The target is a bacterial RNA pyrophosphohydrolase.

Target sequence: MQNFEPIFANDGYRPNVGIIICNNQGQLFWARRVNQDGWQFPQGGVSRNESLVEAMYRELQEETGLQKEQVRLVAHTKEWLRYDLPRRLLRNQRRRAQSTGRRRVNFRGQKQVWFLIELIEDDSVVDLAAGLETPEFDSWRWVDMHHAIDNIVEFKKTVYQRALSELHEFLPTNN

Starting minibinder sequence: MDLNDEDFKEELKEYLEALYFFKDWLKWVKENDGEDSEEYEELKDEFEDFYDSFLGFIEKYLGF

In silico complex, binder last:
């Protein structure tokens, strides 16, 4: 985890954890966000008062209801994986910074560490409604990694490819 | 000015993902830096500019 220090580097990237959940057949948890037509792996921002591993388990519980004891931590990516939002969506940052002249907040995208975890209990322990407030997801299913890469929004695709390229060797072998 | 269905769908997907990011990012900055922080106010201004861009995209699709 030392390769990730300092987590809060004022570099324009929000520090974030991603969670790839696999089953014993090497299939991956793929979930649909509430009120949006967008499927993804679970992910979430890192708070200033927690470690990356703590953030991962907190997001896991909040988004899927899965407890630390119901999963096995298999691996994580070695370095931050960054993605930017498309520049056309952020075009006013330069103009606003020039007009205010100071301490501009540089909003570029996210930097993520990806964790691979294995669900070691029955699928019925997944509870998308177990979170504290509004659920993040309203549906989920098992998919292969090519499905996830093919269906994630374009500007996240490179990070998904890099994370899965690094982590796929640790997936259980399919039969 | 109309986009074909495939170009429109692709660009719409990117706008919707960015909207999701701003919603989640605003929540994160509020929790970590506070509702009264300069960082939160600047991110809100960025979101408003993004939102205007998104509305312009929709208006273009509708032919206005």
């Amino acid at each position: 985890m030392q390769n990730f220090e300092p987590i809060f580097a004022n570099d324009g990237y929000r520090p974030n954890v991603g969670i790839i959940i696999c089953n014993n057949q090497g299939q991956l948890f793929w979930a649909r966000r509430v009120n949006q037509d967008g499927w993804q792996f679970p992910q979430g921002g890192v708070s200033r008062n927690e470690s990356l591993v703590e953030a991962m388990y907190r997001e896991l519980q909040e988004e899927t209801g899965l407890q630390k004891e119901q999963v096995r931590l298999v691996a994580h990516t070695k370095e931050w994986l960054r993605y930017d939002l498309p520049r056309r969506l952020l075009r006013n940052q330069r103009r606003r910074a020039q007009s205010t002249g100071r301490r501009r907040v540089n909003f570029r995208g996210q930097k993520q560490v990806w964790f691979l975890i294995e669900l070691i209990e029955d699928d019925s322990v997944v509870d998308l409604a177990a979170g504290l407030e509004t659920p993040e997801f309203d549906s989920w299913r098992w998919v292969d990694m090519h499905h996830a890469i093919d269906n994630i929004v374009e500007f996240k695709k490179t990070v998904y490819q890099r994370a899965l390229s690094e982590l796929h060797e640790f997936l259980p072998t399919n039969n | 000015m109309d986009l074909n269905d495939e170009d429109f769908k692709e660009e719409l997907k990117e706008y919707l993902e960015a909207l999701y990011f701003f919603k989640d990012w605003l929540k994160w900055v509020k929790e970590n830096d506070g509702e009264d922080s300069e960082e939160y106010e600047e991110l809100k201004d960025e979101f408003e500019d993004f939102y205007d861009s998104f509305l312009g995209f929709i208006e273009k699709y509708l032919g206005f």

All structures and outcomes described here are computed predictions, not laboratory measurements.

## Trial 1: Position 42

Replacing E with S at binder position 42 leaves predicted binding unchanged, so the starting design remains the reference, the best design so far. On the second helix, glutamate lies against target V105, whereas serine meets target F107. Binder E46 also loses its salt bridge to target R96, with no evident net cost.

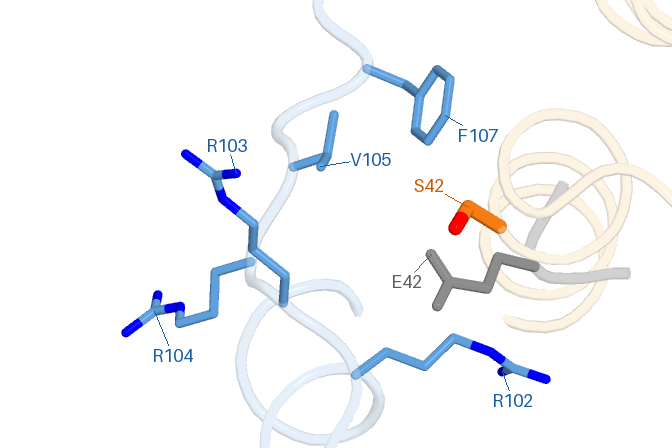
E to S at position 42 near target V105 and F107, with the old side chain gray, the new one orange and target residues blue. Dashes in these pictures mark polar contacts in a single prediction; the text goes by what most predictions agree on, which may be fewer bonds.

## Trial 2: Position 22

With F to M at position 22, the design ranks about level, and the reference stands. The flexible methionine, on the first helix, reaches target L89, where phenylalanine has no consistent partner. Binder Y15 loses that same leucine, so one contact may simply substitute for another.

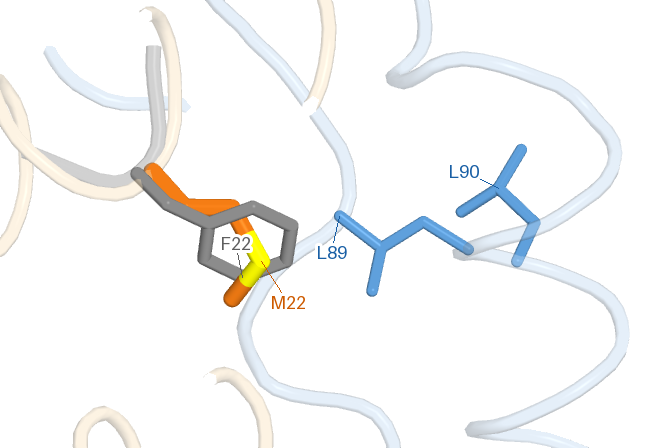
F to M at position 22 beside target L89 and L90.

## Trial 3: Position 17

E to G at position 17 leaves predicted affinity about the same and is not kept. This first-helix glutamate forms a salt bridge with target R33 and rests against V153 and F155; glycine only grazes F155. Binder D24 takes up pairing with target R33, which may compensate.

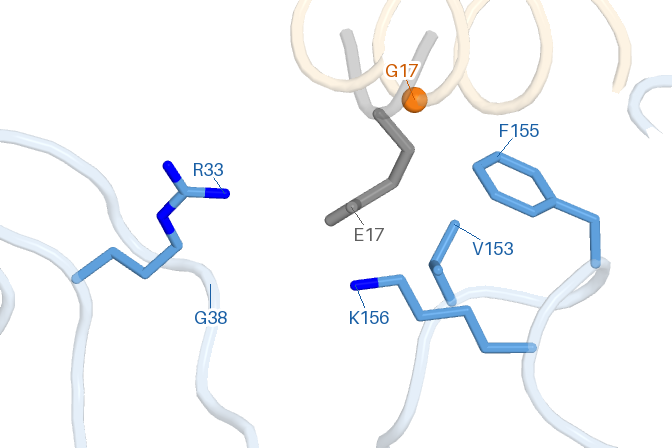
E to G at position 17 among target R33, V153 and F155.

## Trial 4: Positions 17 and 20

E to K at position 17 with Y to W at position 20 ranks lower and is discarded. In the reference, binder Y20 touches target R33 and Q36 and hydrogen-bonds to E136. The variant cannot be placed reliably, so its contacts are unknown. Lysine might be repelled by target R33, or tryptophan might be too bulky.

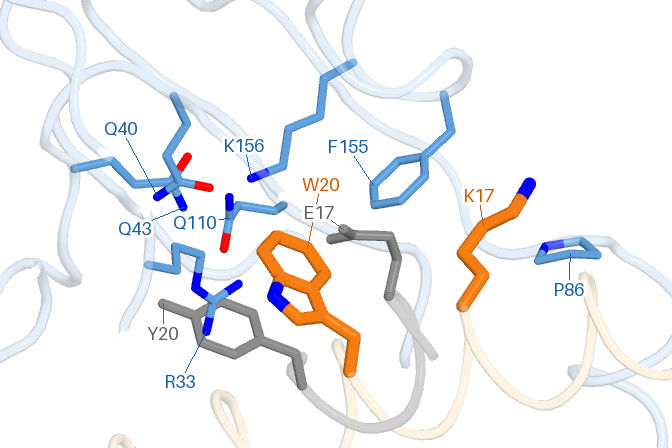
E to K at position 17 and Y to W at position 20, with target R33, F155 and K156.

## Trial 5: Positions 13 and 46

K to R at position 13 and E to Q at position 46 give a predicted gain, making a new reference. Arginine keeps lysine's contact with target V153 and adds a hydrogen bond to the N151 backbone. Position 46 trades a salt bridge with target R96 for hydrogen bonds to the backbone of loop residues V105 and F107. An amide suits exposed backbone because it both donates and accepts hydrogen bonds, although either replacement could supply the gain.

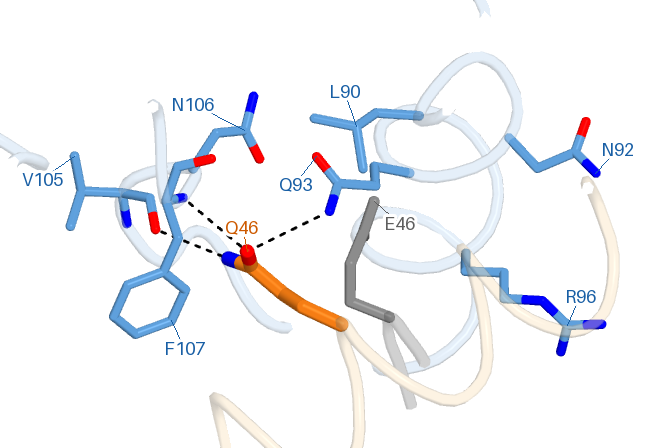
E to Q at position 46 beside target R96, V105, N106 and F107.

## Trial 6: Positions 17 and 20

With E to I at position 17 and Y to L at position 20, predicted affinity falls, and neither is kept. The reference pairs binder E17 with target R33 and K156, and binder Y20 with target E136. No dependable binding arrangement emerges for the variant, plausibly because hydrocarbon side chains cannot satisfy these charged partners.

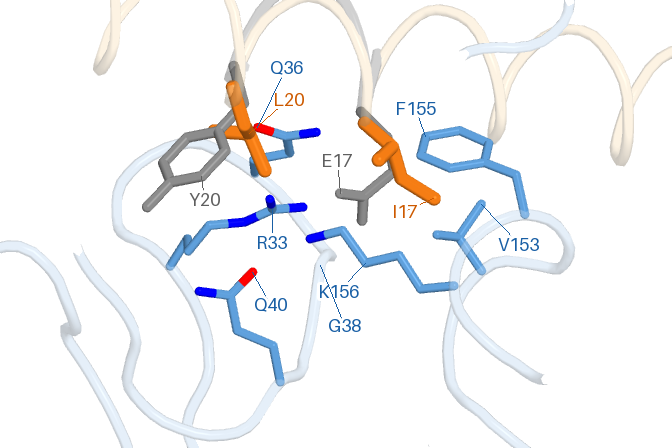
E to I at position 17 and Y to L at position 20, overlaid on the reference pose near target R33, Q36 and K156.

## Trial 7: Positions 16 and 46

L to I at position 16 plus Q to K at position 46 reduces predicted binding, so the reference holds. Position 16 loses only a glancing contact with target Q36. Lysine at 46 still touches target F107 but lacks glutamine's backbone hydrogen bonds, the likelier cause, though the pairing leaves this unproven.

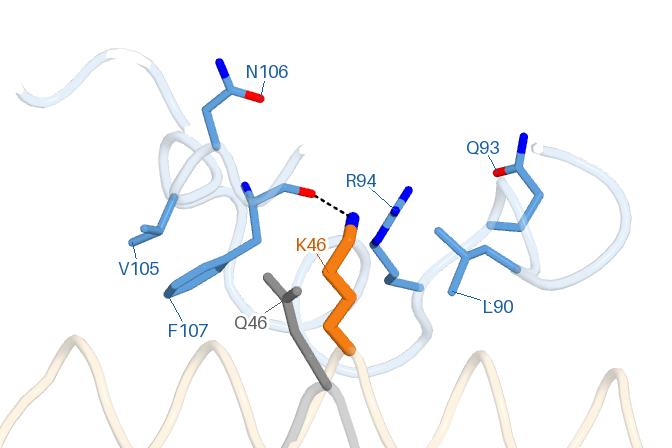
Q to K at position 46 near target Q93, V105 and F107.

## Trial 8: Positions 14 and 33

E to I at position 14 with D to Y at position 33 ranks higher, and both carry forward. Isoleucine gives up a salt bridge to target R88 but stays against F155. Tyrosine, late in the first helix, gives up another to target R48 and only brushes F8 and R48. A nonpolar neighbor may suit target F155 better, but the contacts do not clearly explain the gain.

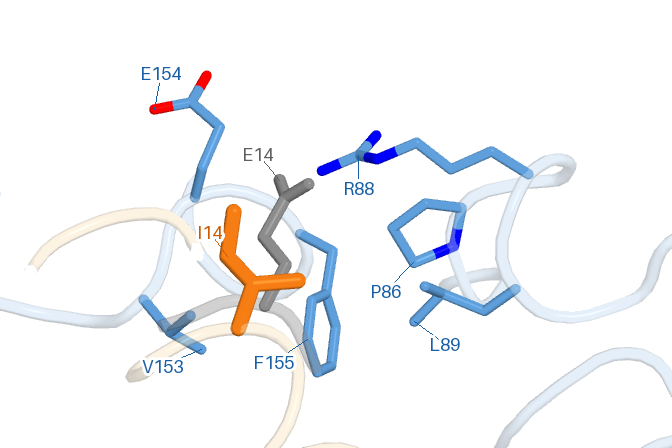
E to I at position 14 near target R88 and F155.

## Trial 9: Position 25

W to L at position 25 raises predicted affinity and enters the reference. Leucine retains tryptophan's contacts with target R14 and F107 while releasing R108 and G109. Along the same helix, binder I14, A18 and V29 now meet target L89, L85 and F107, respectively. The smaller side chain may let the whole helix settle more snugly.

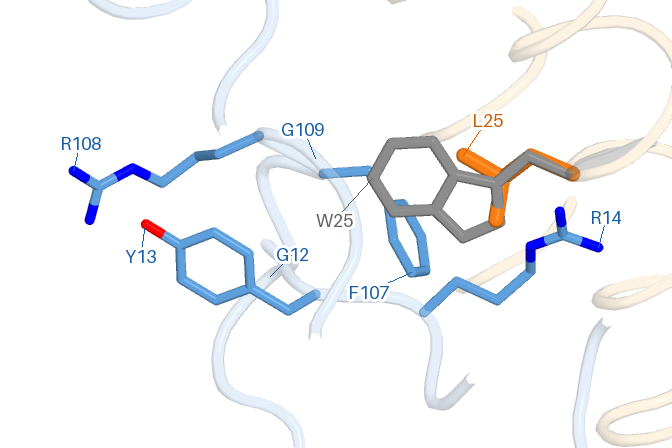
W to L at position 25 among target R14, F107, R108 and G109.

## Trial 10: Position 49

After D to E at position 49, predicted binding is unchanged, and aspartate stays. The longer acid still touches target N92 from the second helix but loses the salt bridge to R96, suggesting that this pairing contributes little.

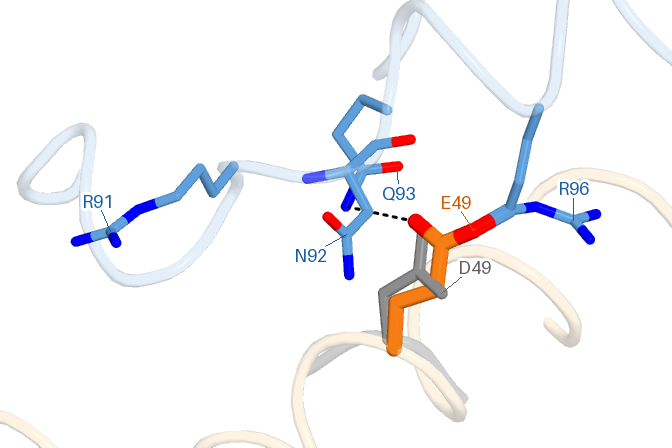
D to E at position 49 near target N92 and R96.

## Trial 11: Position 15

Y to R at position 15 improves predicted binding and is adopted. Both side chains lie against target L89, and arginine also brings a positive charge near target R88, which would ordinarily be unfavorable. Some packing elsewhere disappears too, so the contacts do not account for this result.

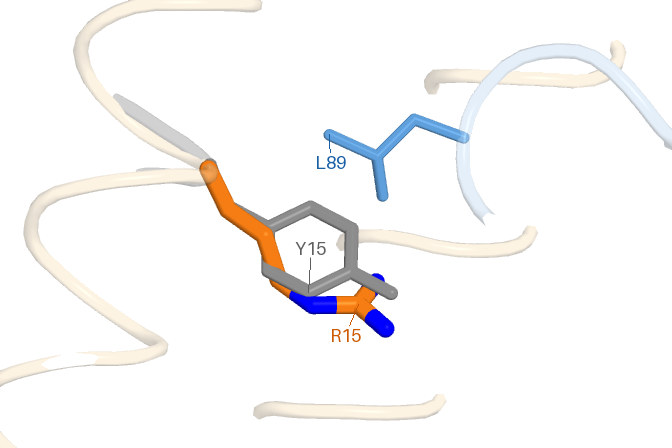
Y to R at position 15 beside target L89.

## Trial 12: Positions 17 and 49

E to M at position 17 and D to T at position 49 bring a large predicted loss and are dropped. Methionine preserves contact with target V153 and F155 but forfeits the salt bridges to R33 and K156 and a hydrogen bond to Q36. Position 49 shifts from target N92 to R91. Each replacement removes an acid near basic target residues, so either may contribute.

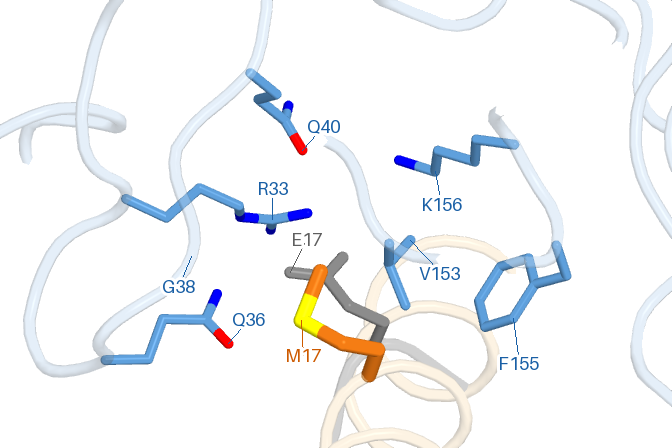
E to M at position 17 among target R33, Q36, F155 and K156.

## Trial 13: Positions 14 and 49

With I to F at position 14 and D to G at position 49, predicted affinity falls sharply, leaving the reference in place. Phenylalanine reaches more of the target, including P86, R88 and L89, yet binder E17 loses its links to target Q36 and K156. Glycine loses target N92 and only skims Q93 and R96. The ring may displace its neighbors, or glycine may weaken the second helix.

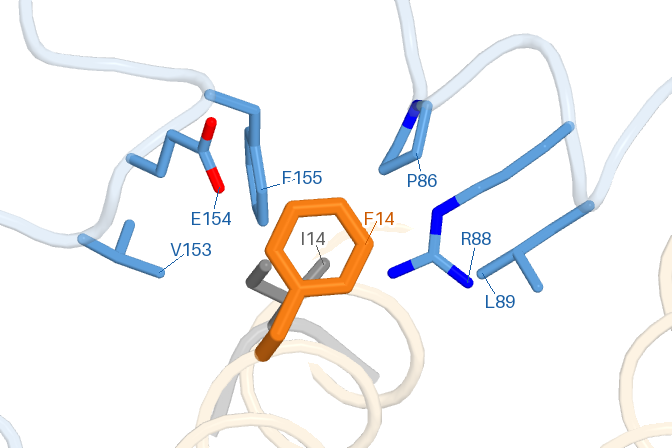
I to F at position 14 among target P86, R88, L89 and F155.

## Trial 14: Positions 20 and 43

Y to N at position 20 with L to A at position 43 ranks higher and becomes the reference. Asparagine stays against target R33 and hydrogen-bonds to Q36 instead of the V34 backbone. Alanine gives up a faint contact with target F107, which binder Q46 now lies against again. A compact polar group at 20 or extra room at 43 could explain the gain.

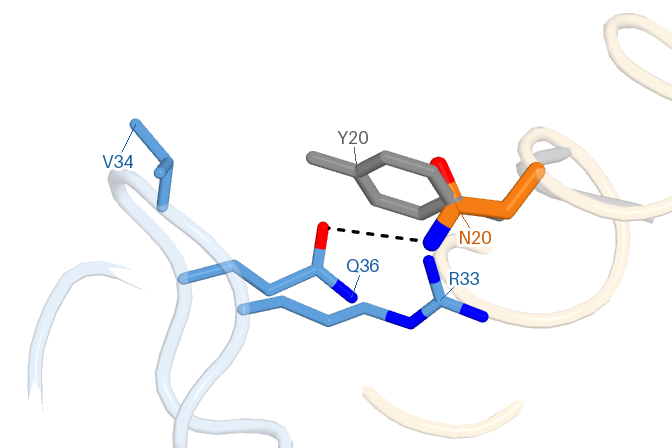
Y to N at position 20 beside target R33, V34 and Q36.

## Trial 15: Positions 48 and 51

E to T at position 48 and Y to I at position 51 leave the ranking essentially unchanged and are not retained. Neither second-helix position engages the target consistently before or after, which fits a neutral result.

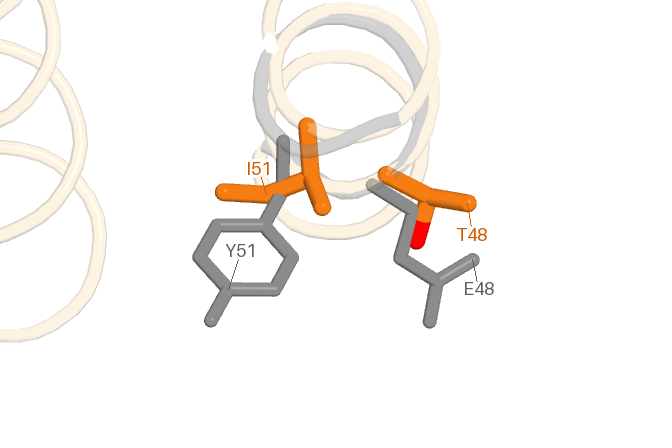
E to T at position 48 and Y to I at position 51, with no target residue near enough to show.

## Trial 16: Positions 41 and 42

E to K at position 41 with E to S at position 42 gives similar predicted affinity, so the reference stands. Position 41 has no lasting target partner in either form. Serine loses a salt bridge to target R104 but gains a hydrogen bond to N106, perhaps an even exchange.

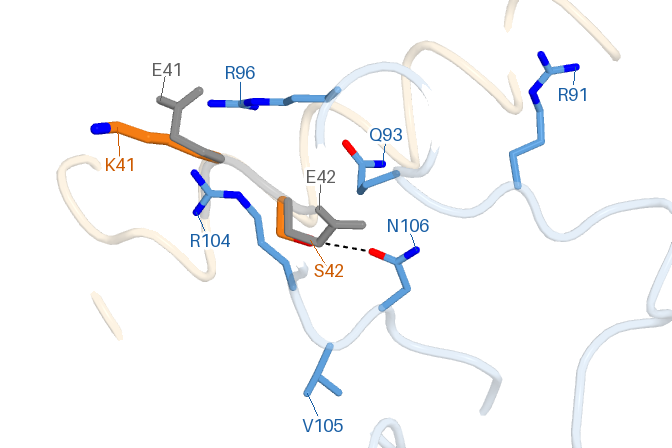
E to K at position 41 and E to S at position 42, with target R104, V105 and N106.

## The resulting design

The best design is that of trial 14, which ranks far higher than the start. It carries the new residues R13, I14, R15, N20, L25, Y33, A43 and Q46.

Final sequence: MDLNDEDFKEELRIRLEALNFFKDLLKWVKENYGEDSEEYEEAKDQFEDFYDSFLGFIEKYLGF

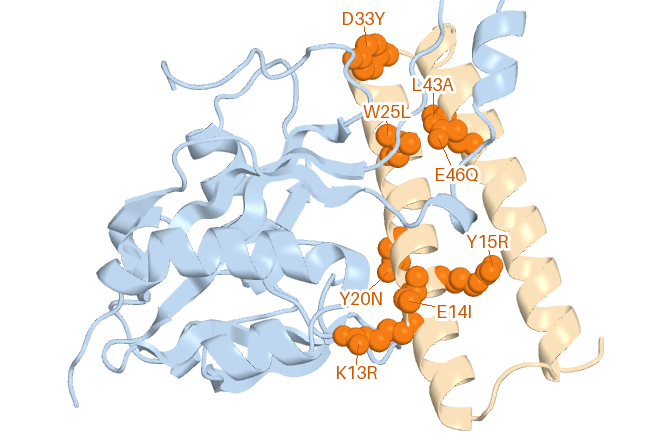
The final complex, with the target pale blue, the binder pale orange and side chains that differ from the start as orange spheres.

## What the predictions favor

The binder's first helix carries most of the modelled interface. The predictions favor moderately sized nonpolar side chains there: leucine over tryptophan at 25, against target R14 and F107, and, on paired evidence, isoleucine at 14, against target V153 and F155. Binder F21 lies against target L85 and Q110, and binder W28 against target F8, R14 and P15, though neither is varied. Arginine is preferred to tyrosine at 15 for unclear reasons.

The favored polar residues are glutamate at 17, between target R33 and K156, asparagine at 20, beside target Q36, and arginine at 13 and glutamine at 46, which hydrogen-bond to the target backbone. These preferences all rest on paired replacements. Positions 41, 42, 48 and 51 tolerate the changes tried.

The combinations to avoid are those that put lysine or a sizable nonpolar residue at 17, tryptophan or leucine at 20, phenylalanine at 14 or lysine at 46, or that remove the acid at 49. Individual blame remains uncertain, and glycine at 17 shows that losing that acid alone can be tolerated. Overall, the predictions appear to favor well-fitted side chains and hydrogen bonds to the target backbone over added bulk or keeping every salt bridge.